The target is an invasion protein from Herbaspirillum, possibly a single domain of it. Its binding site is mostly helical, with nearby loops, and mixes hydrophobic side chains with polar and charged ones.

Target sequence: MYRPYKALILGATLASTLCAAPAGAANLCFEQAGARYGVSPLILQAIAQQESGMNPRALNRNRNGTRDIGIMQINSSWLGFLARYRISESDLLDACTNIHVGAWILGSNFQRMGVSWEALGAYNAVSPEKRARYATQVIARLRHLLREAR

Starting minibinder, 81 residues: MSEEELLELVEELEELLEELFKVIKRKRRRSGDDDDDDDDDRGKKRKHGDDSPDSEEQRELEAKIAKLRSKIMKALWQMNQ

Modelled complex:
């Protein structure tokens, strides 16, 4: 997983909105986070469905000892950086906080790599083949969301 | 661009991916493990698969898929403006 280059370019203060968010308004949080970080709320919802099935309490342990945390499966390697914004591991179990962090990560990928299939895949994977596969899986989830909205 | 138009693009992409898988499977079946059939004497070039009709179809599908993926990403970005 590549580090996003320059959350500073996005300019958004990550912490100030997230500390106040209630846990129960996930759809509103996708809209708010999408607007804040310049990413589609539909893609954020598709990622959440792909990563956790919309489960704010999802926890998965990786082979390298890190964990993927919450509805967007934020990797624990981000915790050192997130501490600057007073976001702890327990805060990532709050759906809205987690969604905002995921949106920030995705937005950072788009800023660094362009708005592209590969940048979407970089949310989850490093190799180009795995990035393409992940992005395809996310877009398949998006298809279901669009069909349900009809 | 509307959500309906986006859905049409995504469904088109899935159709192109299915076609690409069919071409790749057909190429591998026709070329087999004997793709290095070297009955030629010393100095002759090995047969290349790059000019085959299946390889041309694969490249055409891959180009269409790349364009459609770019169009989908641009649409998602524009709908969020």
């Amino acid at each position: 997983m590549y580090r996003p280059y320059k959350a500073l370019i996005l300019g958004a203060t990550l912490a100030s909105t997230l500390c106040a968010a209630p846990a129960g308004a996930a759809n509103l949080c996708f809209e708010q986070a999408g607007a804040r970080y310049g990413v589609s709320p539909l893609i954020l919802q598709a990622i959440a469905q792909q990563e956790s099935g919309m489960n704010p309490r999802a926890l998965n342990r990786n082979r390298n000892g890190t964990r993927d945390i919450g509805i967007m499966q934020i990797n624990s390697s981000w915790l050192g950086f997130l501490a600057r914004y007073r976001i702890s591991e327990s805060d990532l179990l709050d759906a809205c906080t987690n969604i905002h962090v995921g949106a920030w990560i995705l937005g950072s990928n788009f800023q660094r790599m362009g708005v592209s299939w590969e940048a979407l895949g970089a949310y989850n994977a490093v190799s180009p083949e795995k990035r393409a596969r992940y992005a395809t899986q996310v877009i398949a989830r998006l298809r279901h969301l669009l069909r349900e909205a009809r | 661009m509307s959500e309906e138009e986006l859905l049409e693009l995504v469904e088109e992409l899935e159709e192109l991916l299915e076609e690409l898988f069919k071409v790749i499977k057909r190429k591998r079946r026709r070329s087999g493990d004997d793709d290095d059939d070297d009955d030629d004497d010393r100095g002759k070039k090995r047969k290349h698969g790059d000019d085959s009709p299946d390889s041309e179809e694969q490249r055409e599908l891959e180009a269409k898929i790349a364009k459609l993926r770019s169009k989908i990403m641009k649409a998602l970005w524009q709908m969020n403006q």

The binder meets this site with its first and third helices. All structures and binding outcomes here are computed predictions, not measurements. Each mutant is made from, and compared with, the best design so far, called the parent. Edits always refer to the binder.

## Mutant 1

Q: What happens with p.Arg69Pro and p.Leu76Phe, both in helix 3?

A: The mutant ranks lower and is dropped. Arg69 touches target Trp117 and hydrogen-bonds to target Thr136, whereas proline finds no lasting partner. Phe76 retains leucine's contacts with target Ile43 and Leu142 but loses Ser40, and the binder shifts. Proline may disturb the helix, though neither edit is tested alone.

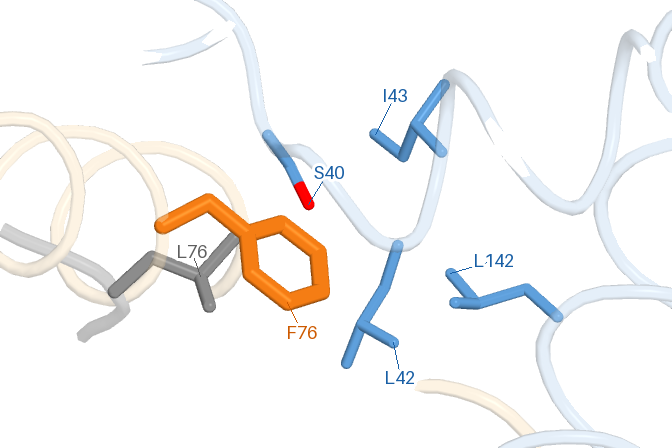
The p.Leu76Phe edit near target Ser40, Leu42, Ile43 and Leu142, with the old binder overlaid on the new pose, the old side chain gray, the new one orange and target residues blue. Dashes in these pictures mark polar contacts in a single prediction; some don't hold up in repeat predictions, and the text doesn't count them.

## Mutant 2

Q: How does p.Glu11Tyr fare in helix 1?

A: It is predicted to be neutral, so the parent stays. Both side chains rest against target Arg143, and a salt bridge to target Arg147 becomes a hydrogen bond. One polar interaction may stand in for the other.

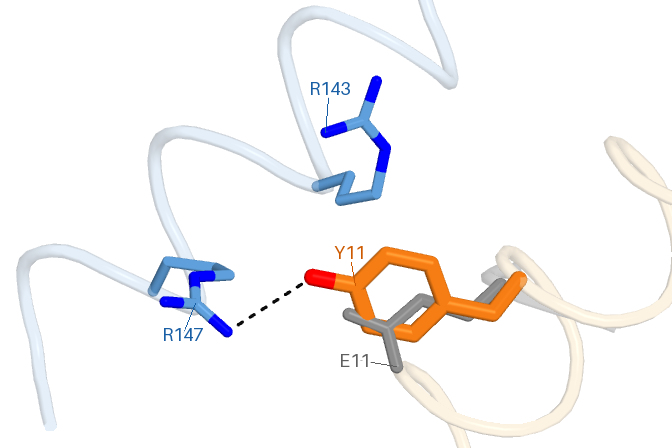
The p.Glu11Tyr edit beside target Arg143 and Arg147.

## Mutant 3

Q: What does p.Leu13Lys do in helix 1?

A: It is predicted to be strongly deleterious, and leucine is kept. Both residues touch target Trp117, so the contacts alone do not explain the drop. A likely cost is drawing a charged amine out of water into hydrophobic surroundings.

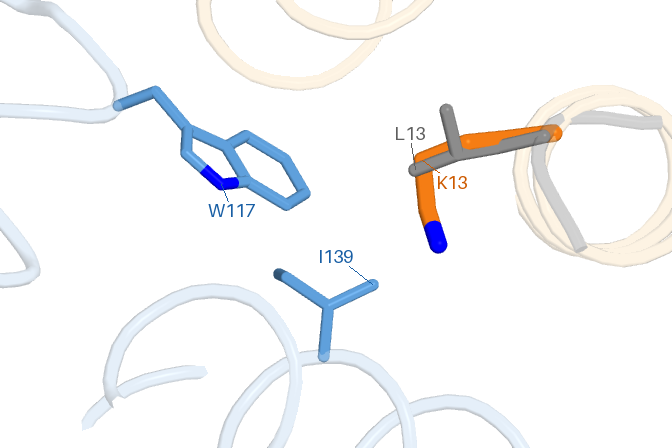
The p.Leu13Lys edit with target Trp117 and Ile139.

## Mutant 4

Q: What follows from p.Glu3Asp with p.Leu6Trp, early in helix 1?

A: The pair ranks lower and is discarded. The shorter Asp3 only grazes target Leu146, which Glu3 lies against. Trp6 keeps leucine's contact with target Leu146 and adds Ile139 and Leu142, while binder Asn80 loses its hydrogen bond to the target Val39 backbone. The bulky ring may unsettle the fit, but either edit could be responsible.

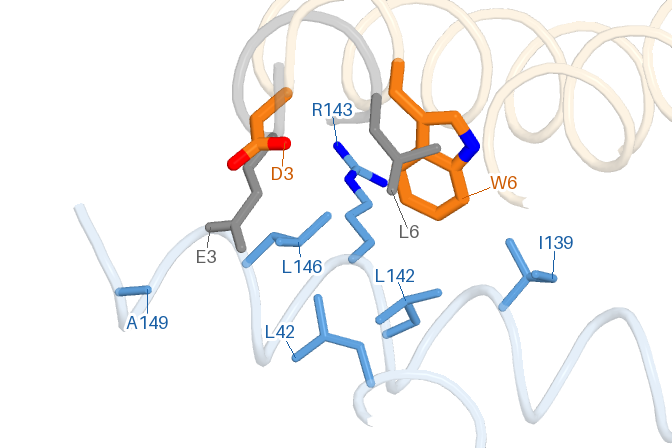
The p.Leu6Trp and p.Glu3Asp edits near target Ile139, Leu142 and Leu146.

## Mutant 5

Q: Where does p.Met79Ser, in helix 3, rank?

A: It ranks lower, leaving the parent in place. Methionine only brushes target Leu42, and serine only brushes target Ser40. Neighbouring binder Asn80, however, loses its hold on target Val39 and Ser40. Serine favors helices less than methionine does and may loosen this end, despite new contacts from binder Leu76 and Trp77.

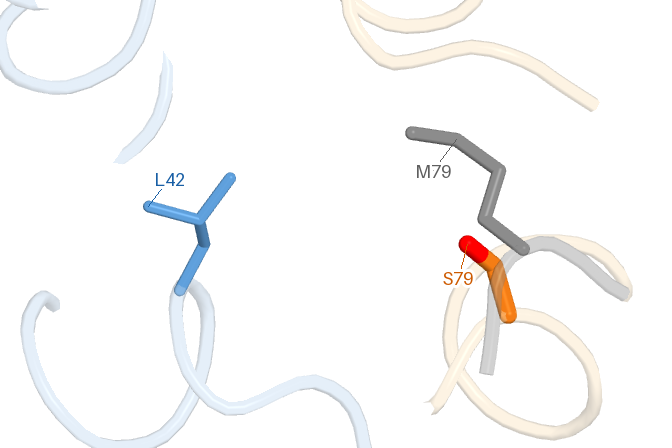
The p.Met79Ser edit next to target Leu42.

## Mutant 6

Q: What is the effect of p.Lys74Gln with p.Asn80Gln in helix 3?

A: The pair is predicted to be beneficial and becomes the parent. Position 74 has no persistent target contact before or after. Asn80 hydrogen-bonds to the target Val39 backbone, while the longer Gln80 bonds to the target Gly38 backbone and still touches Val39. The extra reach may suit this loop, although the two edits' contributions cannot be separated.

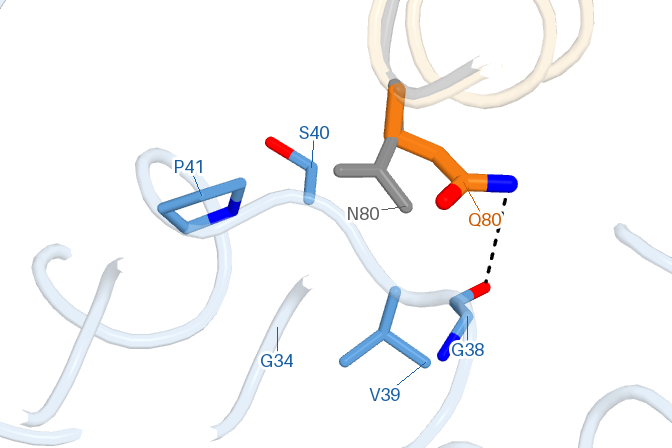
The p.Asn80Gln edit along target Gly38, Val39, Ser40 and Pro41.

## Mutant 7

Q: How does the design respond to p.Arg69Phe in helix 3?

A: It ranks higher, and the edit joins Gln74 and Gln80 in the parent. Arginine touches target Trp117 and hydrogen-bonds to Thr136. Phenylalanine gives up that bond and nestles among target Phe110, Val115, Ser116, Trp117 and Leu120. This largely hydrophobic patch probably suits an aromatic ring better than a charge. The binder also shifts, bringing its Leu13 against target Ile139 and taking its Glu3 out of contact.

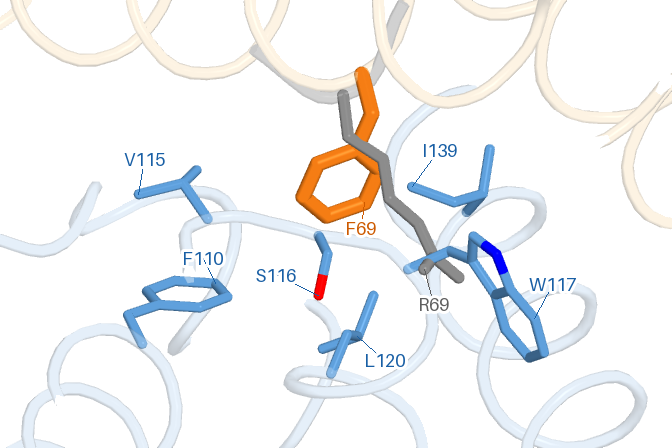
The p.Arg69Phe edit among target Phe110, Val115, Trp117 and Leu120, with the old binder overlaid on the new pose.

## Mutant 8

Q: What comes of the charge reversal p.Lys25Glu in helix 1?

A: The mutant ranks about level with the parent and is not adopted. Both residues touch target Glu129, but glutamate brings like charges together. Water may screen that repulsion at this end of the interface.

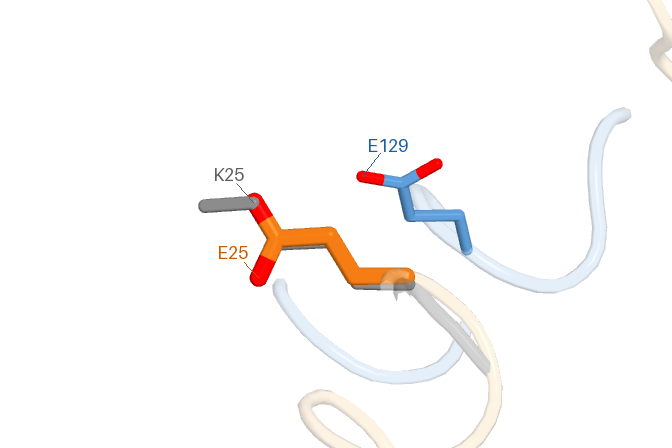
The p.Lys25Glu edit beside target Glu129.

## Mutant 9

Q: How does p.Ile72Leu, in helix 3, compare?

A: The swap is predicted to be neutral, and isoleucine stays. Leu72 reaches target Leu142, where Ile72 has no stable contact, but binder Leu76 loses target Leu42 and Leu142. Hydrophobic packing seems to be redistributed without a net gain.

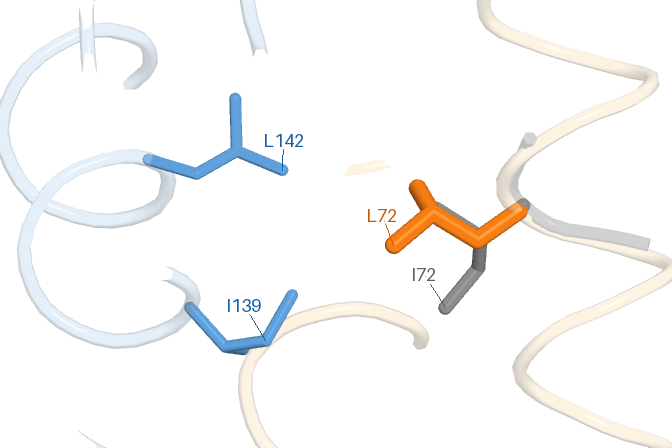
The p.Ile72Leu edit with target Ile139 and Leu142.

## Mutant 10

Q: What about p.Glu15Asp in helix 1 with p.Asp37Ala in a loop?

A: The ranking is essentially unchanged, and the parent stands. Neither position engages the target consistently in either design, which probably explains why shortening one acid and removing another matters little.

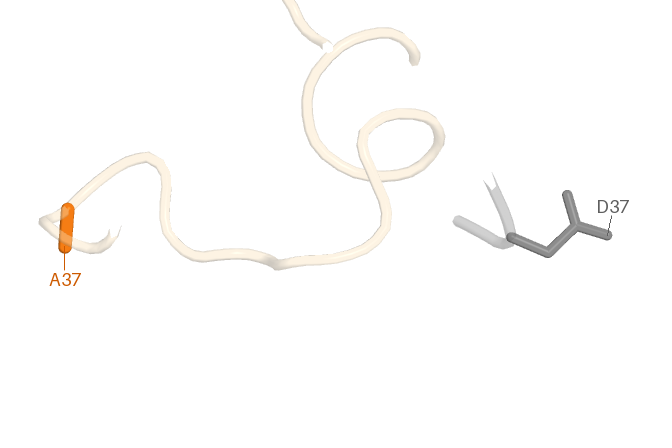
The p.Asp37Ala edit, with the old binder overlaid on the new pose and no target residue near enough to draw.

## Mutant 11

Q: What does the loop edit p.Asp41Glu do?

A: It is predicted to be neutral and is not kept. The side chain lengthens while retaining its charge, and neither version makes lasting contact with the target.

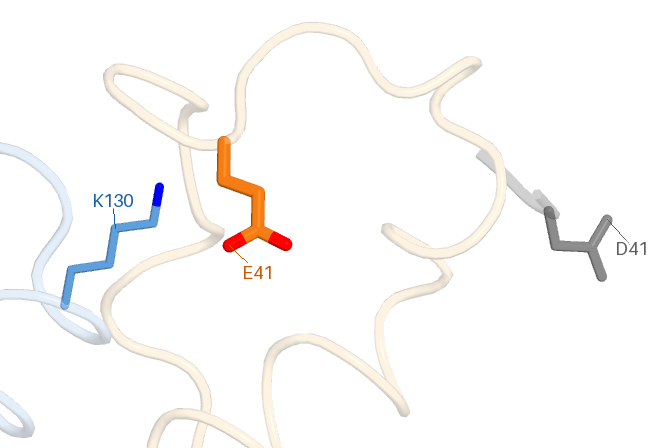
The p.Asp41Glu edit and target Lys130, with the old binder overlaid on the new pose.

## Mutant 12

Q: What if p.Arg28Lys in helix 1 accompanies p.Asp41Glu?

A: This mutant ranks about the same, so the parent remains. Lys28 preserves arginine's salt bridge to target Glu129 but not its close packing, and binder residue 41 still has no steady partner. Either positive side chain appears to serve here.

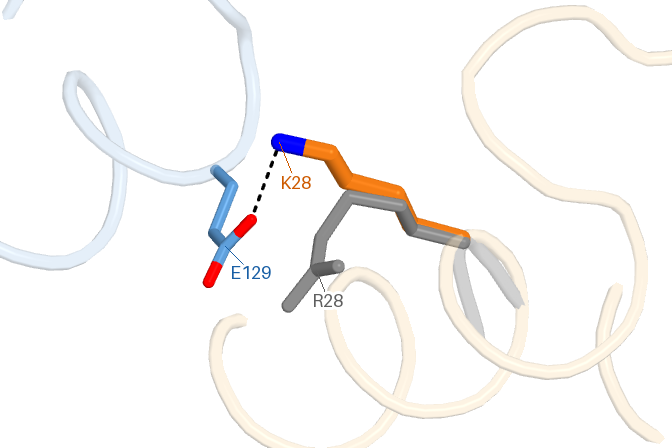
The p.Arg28Lys edit next to target Glu129.

## Mutant 13

Q: How do p.Leu17Ser and p.Glu18Asp fare together in helix 1?

A: They are predicted to be deleterious and are dropped. Leu17 lies against target Trp117, Ala135, Thr136 and Ile139. Serine hydrogen-bonds to Thr136 and still touches Trp117, but loses Ala135 and Ile139. Asp18 gives up glutamate's contact with target Thr136. The new bond may not repay the lost hydrophobic packing, though the edits are not separated.

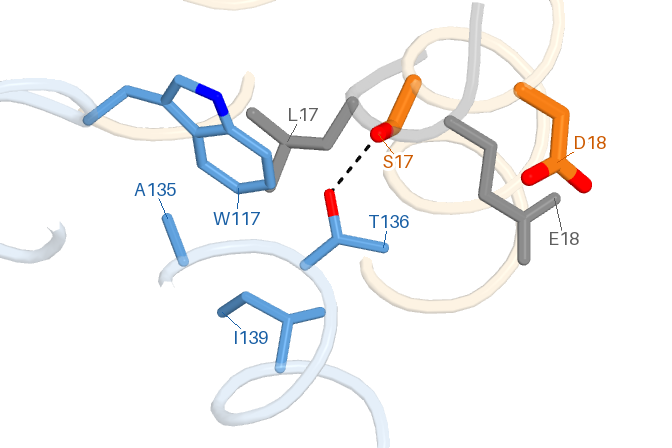
The p.Leu17Ser and p.Glu18Asp edits near target Trp117, Ala135, Thr136 and Ile139.

## Mutant 14

Q: What results from p.Glu3Leu with p.Arg28Lys, at opposite ends of helix 1?

A: The predicted effect is neutral, and neither edit carries forward. Unlike the parent's unengaged Glu3, Leu3 meets target Leu146, Ala149 and Arg150. Lys28 again keeps the salt bridge to target Glu129. Extra packing at the helix tip seems to add little.

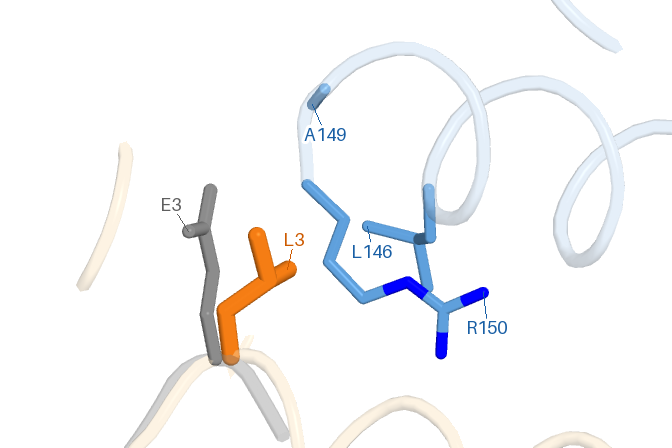
The p.Glu3Leu edit with target Leu146, Ala149 and Arg150.

## Mutant 15

Q: Where does helix 1's p.Leu13Phe with p.Leu17Tyr rank?

A: It ranks lower, so both leucines stay. Phe13 adds target Trp117 and Thr136 to leucine's contact with Ile139. Tyr17 keeps target Thr136 but leaves Trp117, Ala135 and Ile139 for Ala132 and Arg133. Two large rings a helical turn apart may crowd this surface, though neither can be blamed alone.

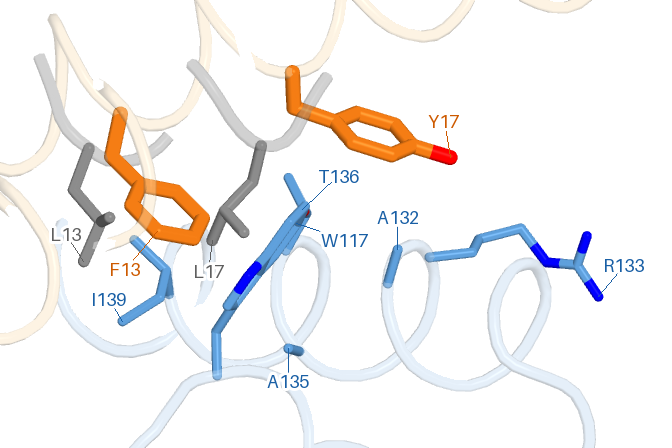
The p.Leu17Tyr and p.Leu13Phe edits near target Trp117, Ala132, Arg133, Thr136 and Ile139.

## Mutant 16

Q: What happens when p.Glu14Leu is paired with p.Leu17Phe in helix 1?

A: The pair is predicted to be neutral, and the parent is retained. Leu14 trades glutamate's salt bridge to target Arg143 for broader packing across Thr136, Ile139, Ala140 and Arg143, while binder Glu11 takes over the bridge. Phe17 keeps target Trp117 and Thr136 but exchanges Ala135 and Ile139 for Ala132. Gains and losses may cancel.

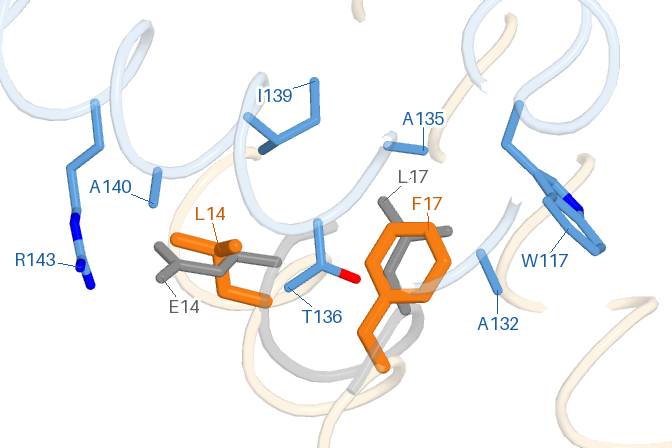
The p.Leu17Phe and p.Glu14Leu edits near target Trp117, Thr136, Ile139 and Arg143.

## Mutant 17

Q: How does p.Glu3Ile, in helix 1, compare?

A: It ranks on a par with the parent and is not adopted. Isoleucine reaches target Ala149 and Arg150, where glutamate has no regular contact. As with leucine here, peripheral packing appears to count for little.

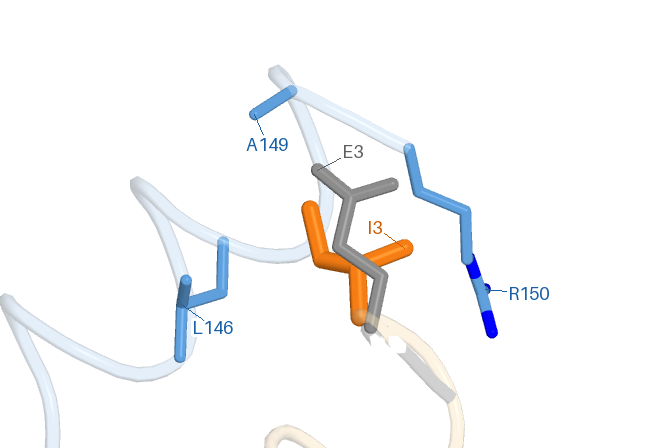
The p.Glu3Ile edit beside target Leu146, Ala149 and Arg150.

## What the predictions favor

The best design is mutant 7, carrying p.Arg69Phe, p.Lys74Gln and p.Asn80Gln. It ranks far higher than the start, and its interface is predicted with confidence.

Final sequence: MSEEELLELVEELEELLEELFKVIKRKRRRSGDDDDDDDDDRGKKRKHGDDSPDSEEQRELEAKIAKLFSKIMQALWQMQQ

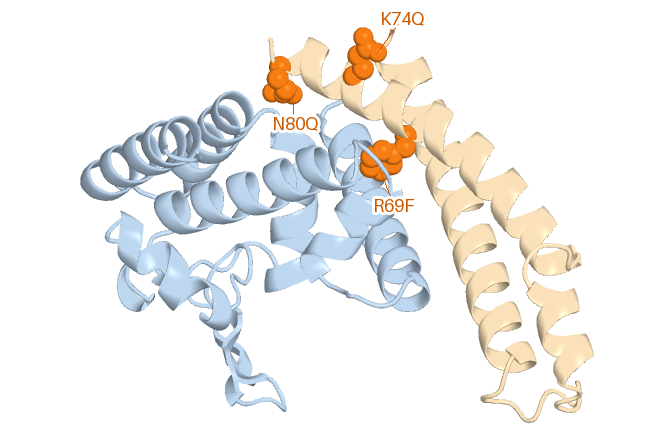
The final complex, with the target pale blue, the binder pale orange and the side chains changed from the start as orange spheres.

The predictions favor a hydrophobic core around target Trp117 and Ile139. The clearest gain is phenylalanine at binder position 69, facing the patch around target Phe110, Trp117 and Leu120. No tested replacement improves on leucine at binder positions 13, 17, 6 or 76, although only position 13 is edited alone. Binder Val10, Leu20 and Met73 extend this nonpolar face.

Around the core, the favored design pairs binder Glu11, Glu14 and Arg28 with target Arg147, Arg143 and Glu129, respectively, and these positions tolerate some change. Binder Gln74 and Gln80 are favored as a pair, with Gln80 resting against target Pro41 in the final model.

The predictions argue most strongly against lysine at binder position 13, and also against serine at 79. Paired edits suggest avoiding proline at 69, a small polar residue at 17 and added bulk at 6, at 76, or at 13 and 17 together. The tested loop edits and extra packing at position 3 bring no predicted benefit.